# Fitting a nanobody to BssR

The target, biofilm formation regulator BssR from Enterobacteriaceae: MHELRDEALLLQRLGEMHRTLFSTLQICRACGQLSMAESERLRDALFALSAQFRLPGEGVPEQEIVLCQNAAQALSHAALCLMSGPHDCPQWCSVDARKLAACVDELGNVHNALEQASTVTPLD

The starting nanobody: QVQLQESGGGLVQPGGSLRLSCAASGDTFSIDNAGWYRQSPGKQRELVATILPDGMTLHVYSVKGRFTISRENAKNAWYLQMNSLKPEDTGVYYCHALLKSMRESWGQGTQVTVSS

The two are predicted to dock like this:
């Protein structure tokens, strides 16, 4: 039996992850590497959040279902940017800052789209 | 609007320690990630360390194990404990906040000089 998906919490976590990856990008621009522990924690968090966005949500409007699929894909793309390669040393993971920057932009776009869809209520 | 003010810089010998402090004022609820950047002479400003709202920290390779970032949310303050300082750590250190809007706020900078 699954738990109901908390759409407001998921949107909040997506925004937090976008900001976290923005900061991570600055680290990668500075030195091209993350510690293996940091990379693993971030990658695992990204995949976990991606999986939450892929869960079906009852009562979710059709347009938001597509946006959630896009968010799940963006989160997975970012997690793949943080995967260690066969030539990385055990303590440090090389990260391609250009690919990560594209992932940060993708996350920002899907976050903005979901945020707009969630706040279409006529309330100022 | 968020205003940031650094303190704690100075001159120190190699191997020494300094603790930088950042105090935030204004719309501090908008602050998400808190951090420190540094700018060495002739180089671009670069991220040194950041601390997330949940306490997770990220550090650049060259300072990992020597510098520790910490945060006191109740005081709207964060800190950089710098141990085992090296001449290459010399530069102007800026406290930094990434706001929930994705805008960035910066302090004015504090000089750290490591020389014998």

The site is mostly helical. One stretch of BssR presents Glu16, Arg19, Thr20, Phe22, Ser23 and Ile27, another supplies Glu38, Arg41 and Leu42, and a strand adds Trp92. All structures and binding outcomes here are computed predictions, not measurements.

Each round mutates the incumbent, the best design so far. Numbering is sequential along each chain and follows no antibody scheme.

## The leucines of CDR3 and CDR2

What does L98F do in CDR3? Predicted binding is far weaker. The binder's Leu98 rests against the target's Arg19 and Phe22, but the phenylalanine variant has no reliable placement. A rigid ring may fit this spot less well than leucine.

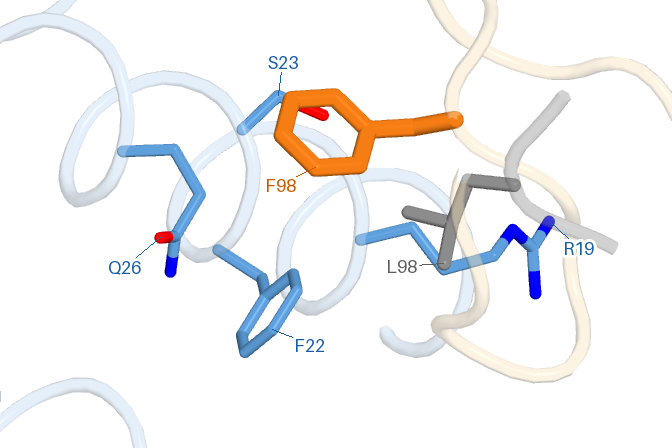
L98F is shown with the old side chain gray, the new one orange, and target residues including Arg19 and Phe22 blue. In every panel, a dashed line is a polar contact in that particular model; the text counts only contacts that most of the models share.

How does the same exchange fare in CDR2, as L58F? It scores far below the starting design. The binder's Leu58 nestles among BssR's Thr24, Ile27 and Glu38. With phenylalanine the docking becomes uncertain, perhaps because that space cannot take a larger side chain.

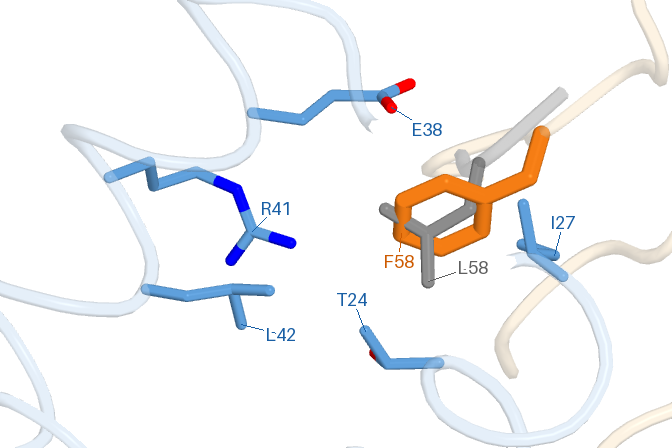
L58F appears beside target residues Thr24, Ile27 and Glu38.

## Around the target's Arg19

What follows from lengthening a CDR1 acid with D32E? Predicted affinity rises, and this becomes the incumbent. Like aspartate, Glu32 lies against the target's Arg19 and forms a salt bridge with it, although it also approaches the like-charged Glu16. Elsewhere, the binder's Asp54 gains a salt bridge to BssR's Arg41, so the benefit may involve a small shift across the interface.

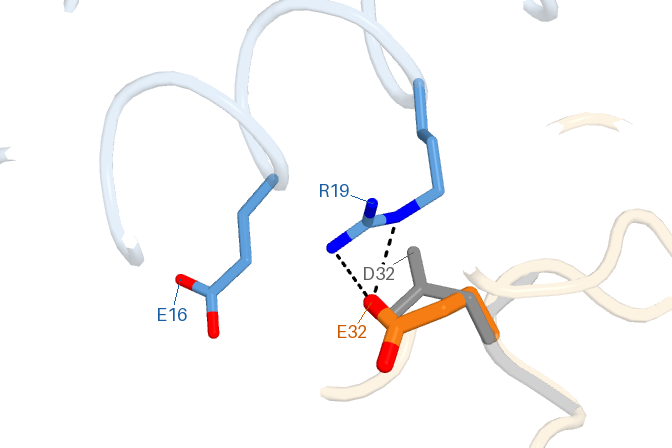
D32E is drawn with target residues Glu16 and Arg19.

What about E32S/L99V, which shortens side chains in CDR1 and CDR3? The pair is predicted to bind better and is carried forward. Ser32 stays against the target's Arg19, trading the salt bridge for a hydrogen bond, while binder position 99 only grazes that arginine before and after. Removing the charge near BssR's Glu16 may help, though neither mutation is tested alone. The gain comes despite Asp54 losing its bridge to the target's Arg41.

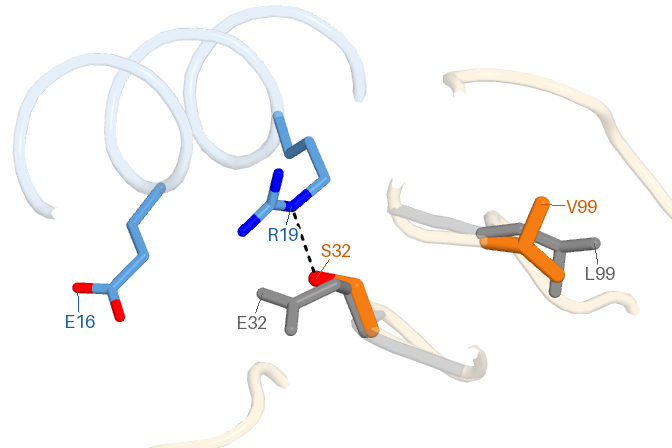
E32S/L99V is shown near target residues Glu16 and Arg19.

How does S32R/N33T/L52V, spanning CDR1 and CDR2, compare? It underperforms badly in silico, with no dependable docking. In the incumbent, Ser32 hydrogen-bonds to BssR's Arg19, Asn33 bonds to that residue's backbone and to Ser23, and Leu52 touches Thr20. Disturbing the hydrogen bonds is a plausible cause, but the mutations cannot be separated.

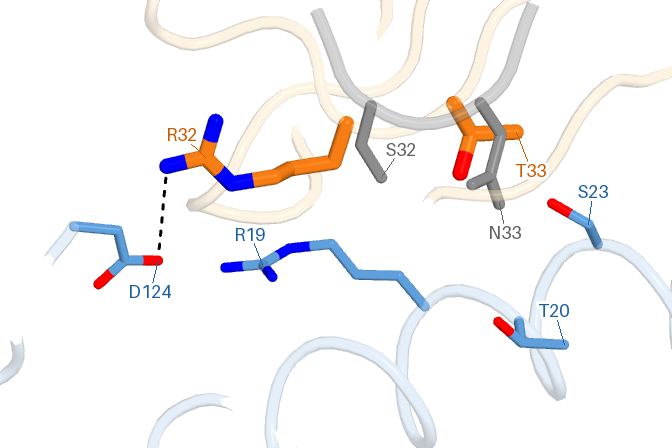
S32R and N33T appear with target residues Arg19, Thr20 and Ser23.

## CDR2 and CDR3 along the helices

Where does L58F/V99P/E104V, in CDR2 and CDR3, land? It scores far below the incumbent, and its placement is unreliable. L58F was already damaging alone and may be again. Proline could also constrain CDR3, while valine replaces the binder's Glu104, which lay against the target's Phe22.

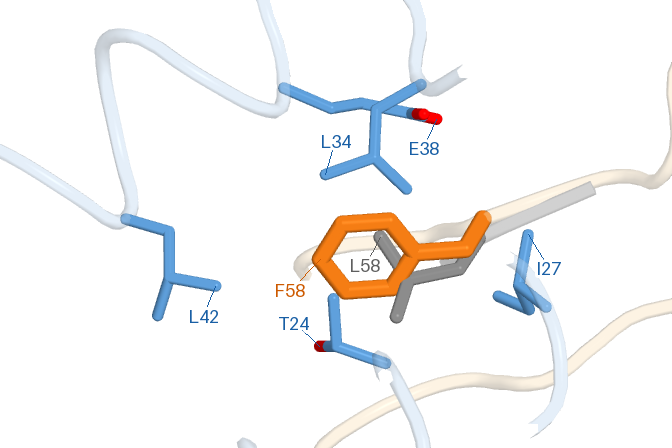
L58F is shown among target residues Thr24, Ile27, Leu34 and Glu38.

What happens to those loops with L52R/K100Q/E104R? Predicted affinity falls sharply, and no trustworthy complex emerges. The original side chains met BssR's Thr20, Arg19 and Phe22, respectively. Long, positive arginines may suit a surface bearing Arg19 poorly, though no single mutation can be blamed.

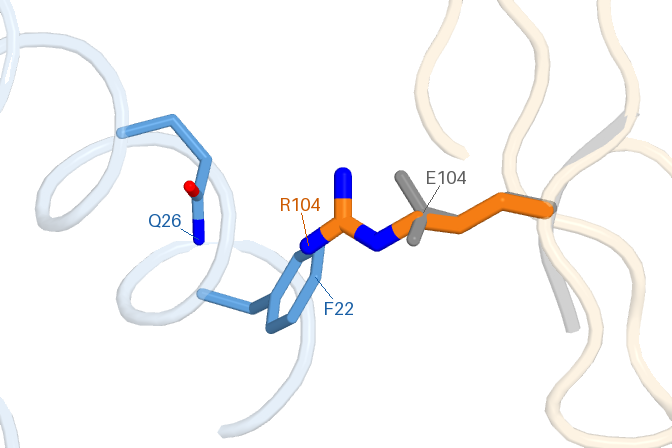
E104R, overlaid on the earlier design's pose, is drawn with target residues Phe22 and Gln26.

How does T50I/L52P/V99I, again in CDR2 and CDR3, perform? Predicted binding is much weaker. Ile50 meets the target's Ser23 more fully than threonine did, Pro52 still touches Thr20, and Ile99 still only brushes Arg19. New contacts appear, including the binder's Met56 with BssR's Ala45, but the binder's Leu47, Leu58 and Lys64 lose their packing against Gln26, Ile27 and Trp92, respectively. Those losses may outweigh the gains.

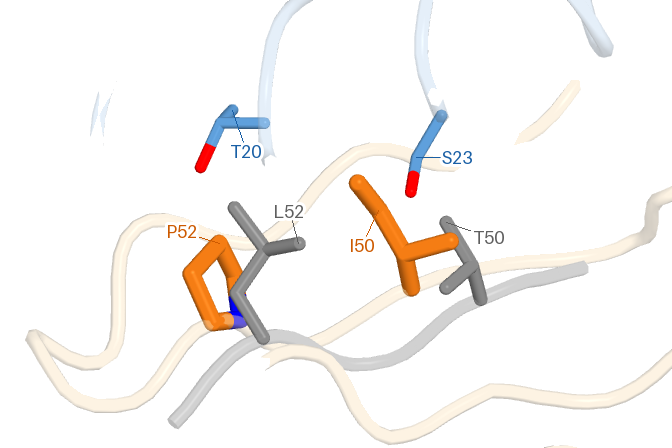
T50I and L52P appear beside target residues Thr20 and Ser23.

What does swapping a CDR2 acid for a hydrophobic residue, D54L, change? Predicted binding is about the same, and the incumbent stays. Neither side chain holds a steady contact with BssR here, which probably explains the indifference.

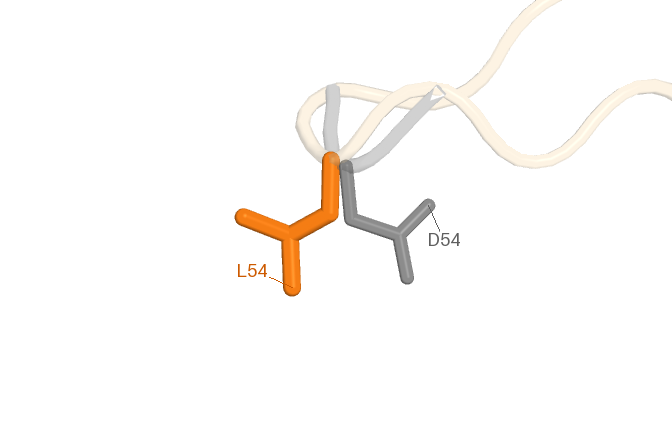
D54L is shown with no target residue near enough to draw.

What comes of S32T/L58K/L98R, which alters every CDR? The variant is predicted to bind far worse and cannot be docked with confidence. Charges replace the leucines that lay against BssR's Ile27 and Phe22, and burying charge is generally costly. Threonine might also disturb the hydrogen bond from Ser32 to the target's Arg19.

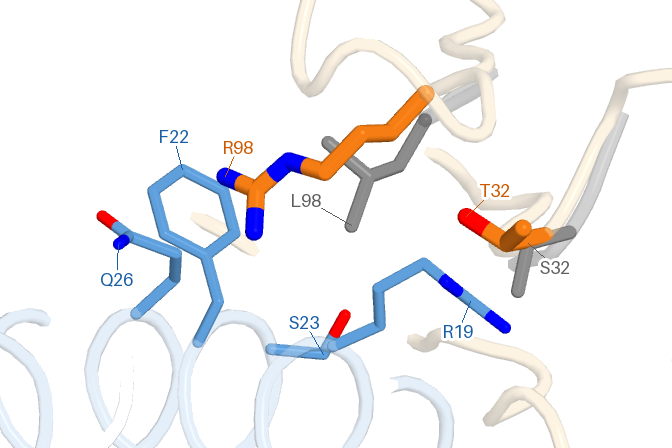
S32T and L98R, overlaid on the earlier design's pose, appear with target residues Arg19, Phe22 and Ser23.

## The surface around the target's Thr20

What is the effect of L52V/D54L/M56F, all in CDR2? It outperforms the incumbent in silico and replaces it. Val52 keeps the contact with BssR's Thr20, Leu54 now reaches Met17 and Thr20, and the unchanged Pro53 settles against Glu16 and Thr20. Phe56 rests on the target's Leu42, whereas methionine also touched Glu38 and Arg41. Since D54L alone made no difference, its neighbors may reposition the loop so that leucine finds nonpolar surface.

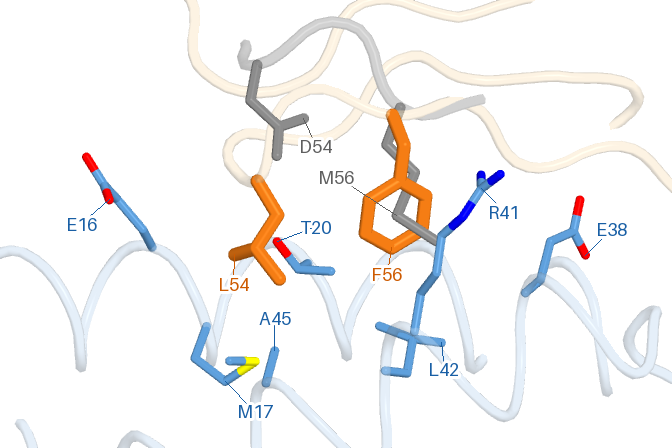
D54L and M56F are drawn with target residues Met17, Thr20 and Leu42.

How does N33Q/T50Y/L54I, in CDR1 and CDR2, fare? Predicted affinity drops steeply, leaving no credible placement. Glutamine may be too long to reproduce Asn33's hydrogen bonds to BssR's Arg19 and Ser23. Tyrosine also adds bulk where Thr50 skimmed the target's Ser23, and isoleucine reshapes the side chain that met Met17 and Thr20. Any of these could contribute.

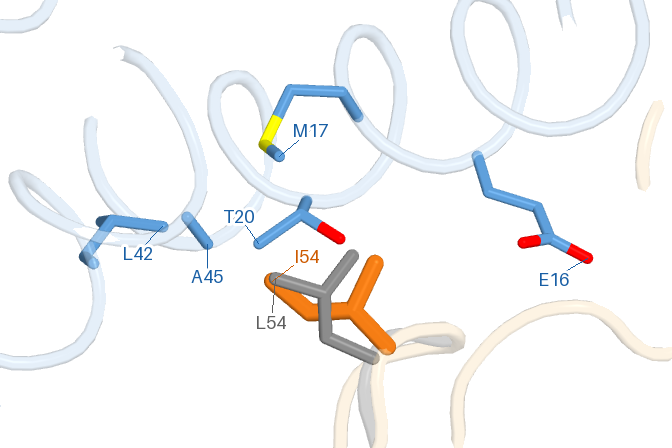
L54I is shown near target residues Glu16, Met17 and Thr20.

What if V52L/L54D/F56L restores two earlier CDR2 residues and puts leucine at 56? It scores far below the incumbent. Leu52 still touches BssR's Thr20, but Asp54 has no steady partner, and Pro53 loses its hold on Glu16 and Thr20. Leu56 meets the target's Arg41 in place of Leu42. This supports the idea that these loop residues work together.

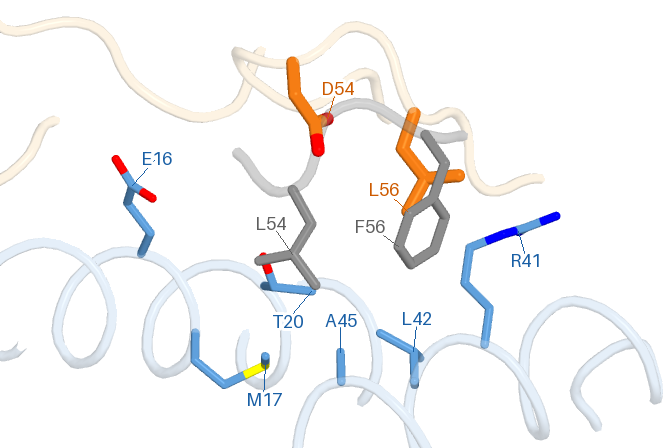
L54D and F56L appear with target residues Met17, Thr20, Arg41 and Leu42.

What does P53H do within that loop? Predicted binding is far weaker. The binder's Pro53 lay against Glu16, Arg19 and Thr20 of BssR, whereas histidine engages only Glu16, adding a hydrogen bond. The binder's Leu54 also loses Thr20. The new bond apparently cannot replace proline's compact fit.

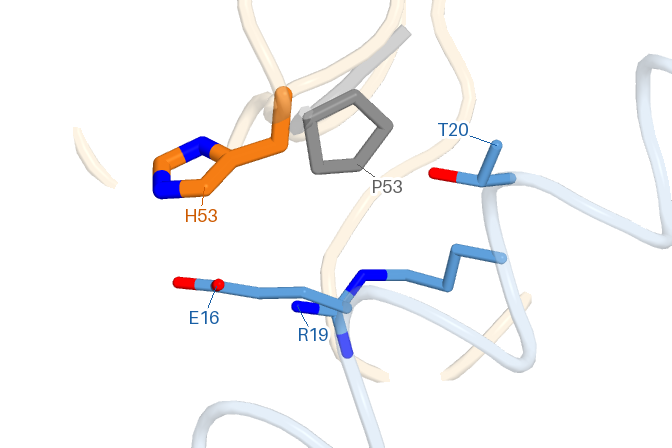
P53H is drawn beside target residues Glu16, Arg19 and Thr20.

Where does V52D/T57F, also in CDR2, stand? It underperforms heavily in silico, and its docking is uncertain. Aspartate puts a charge where Val52 covered the target's Thr20, while phenylalanine enlarges a residue that hardly reached BssR's Glu38. Either buried charge or crowding could be responsible.

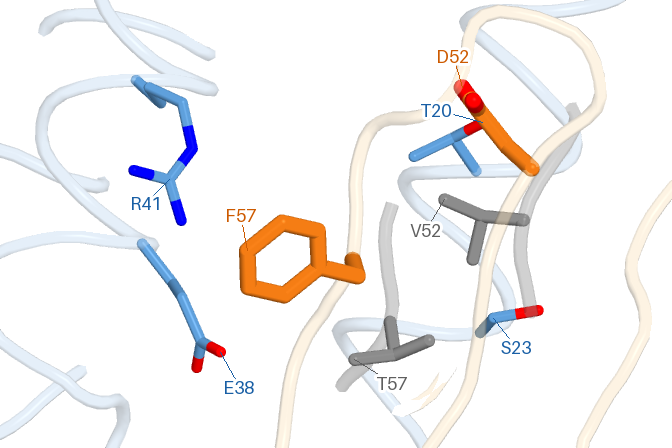
V52D/T57F is shown with target residues Thr20, Ser23 and Glu38.

## The target's Arg19 and Phe22

How does S32Y/L98M, in CDR1 and CDR3, compare? It is predicted to bind much worse, with no reliable complex. Both original residues touch BssR's Arg19, and Leu98 also meets Phe22. Tyrosine may crowd serine's space, and flexible methionine may fit less snugly than leucine, but their shares are unknown.

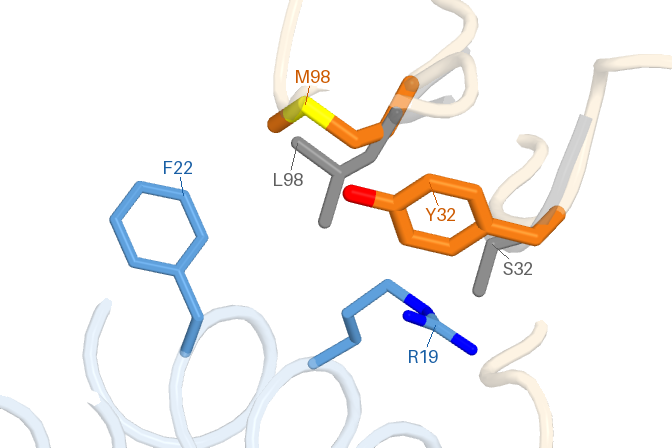
S32Y/L98M appears beside target residues Arg19 and Phe22.

What does placing an acid in CDR3 with L98E do? Predicted affinity falls a long way, and the binder finds no convincing position. Glutamate could in principle pair with the target's Arg19, but the result suggests that this spot needs leucine's nonpolar shape against Phe22 and the arginine's side chain.

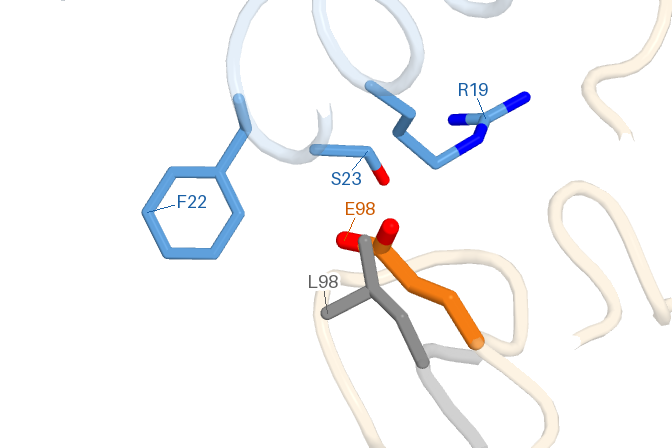
L98E is drawn with target residues Arg19, Phe22 and Ser23.

## The whole interface

The best design comes from the L52V/D54L/M56F round and carries D32S/L52V/D54L/M56F/L99V relative to the start. Its predicted binding is far stronger than the starting nanobody's, and its interface is modelled with confidence.

Its sequence: QVQLQESGGGLVQPGGSLRLSCAASGDTFSISNAGWYRQSPGKQRELVATIVPLGFTLHVYSVKGRFTISRENAKNAWYLQMNSLKPEDTGVYYCHALVKSMRESWGQGTQVTVSS

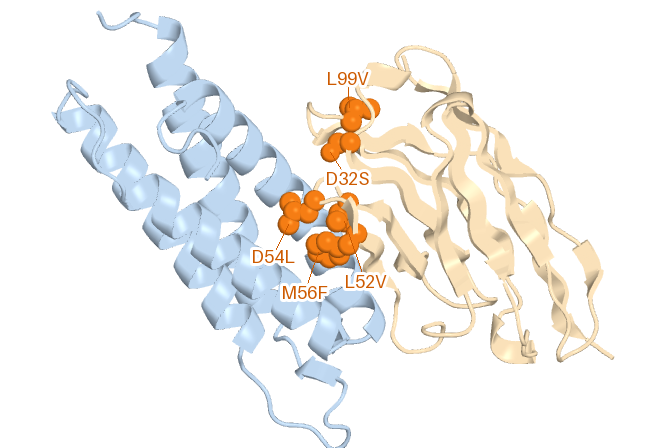
The final complex shows BssR in pale blue, the nanobody in pale orange, and side chains that differ from the start as orange spheres.

In CDR1, the predictions favor small, neutral hydrogen-bonding residues: Ser32 and Asn33 at the target's Arg19, with Asn33 also reaching Ser23. In CDR2, they favor Val52, Pro53, Leu54 and Phe56 as a nonpolar set covering BssR's Glu16, Met17, Thr20 and Leu42. Leucine is preferred over every alternative tried at binder positions 58 and 98, facing the target's Ile27 and Phe22.

The binder's Leu47, Val60, Tyr61 and Met102 add packing, while His59 and Lys64 make polar contacts with BssR's Glu38, though none of these was varied.

The predictions disfavor phenylalanine at binder positions 58 and 98, glutamate at 98 and histidine at 53. Charges at 52 or 58, bulky residues at 32 and replacements for Asn33 also look risky, although that evidence comes only from combined mutations.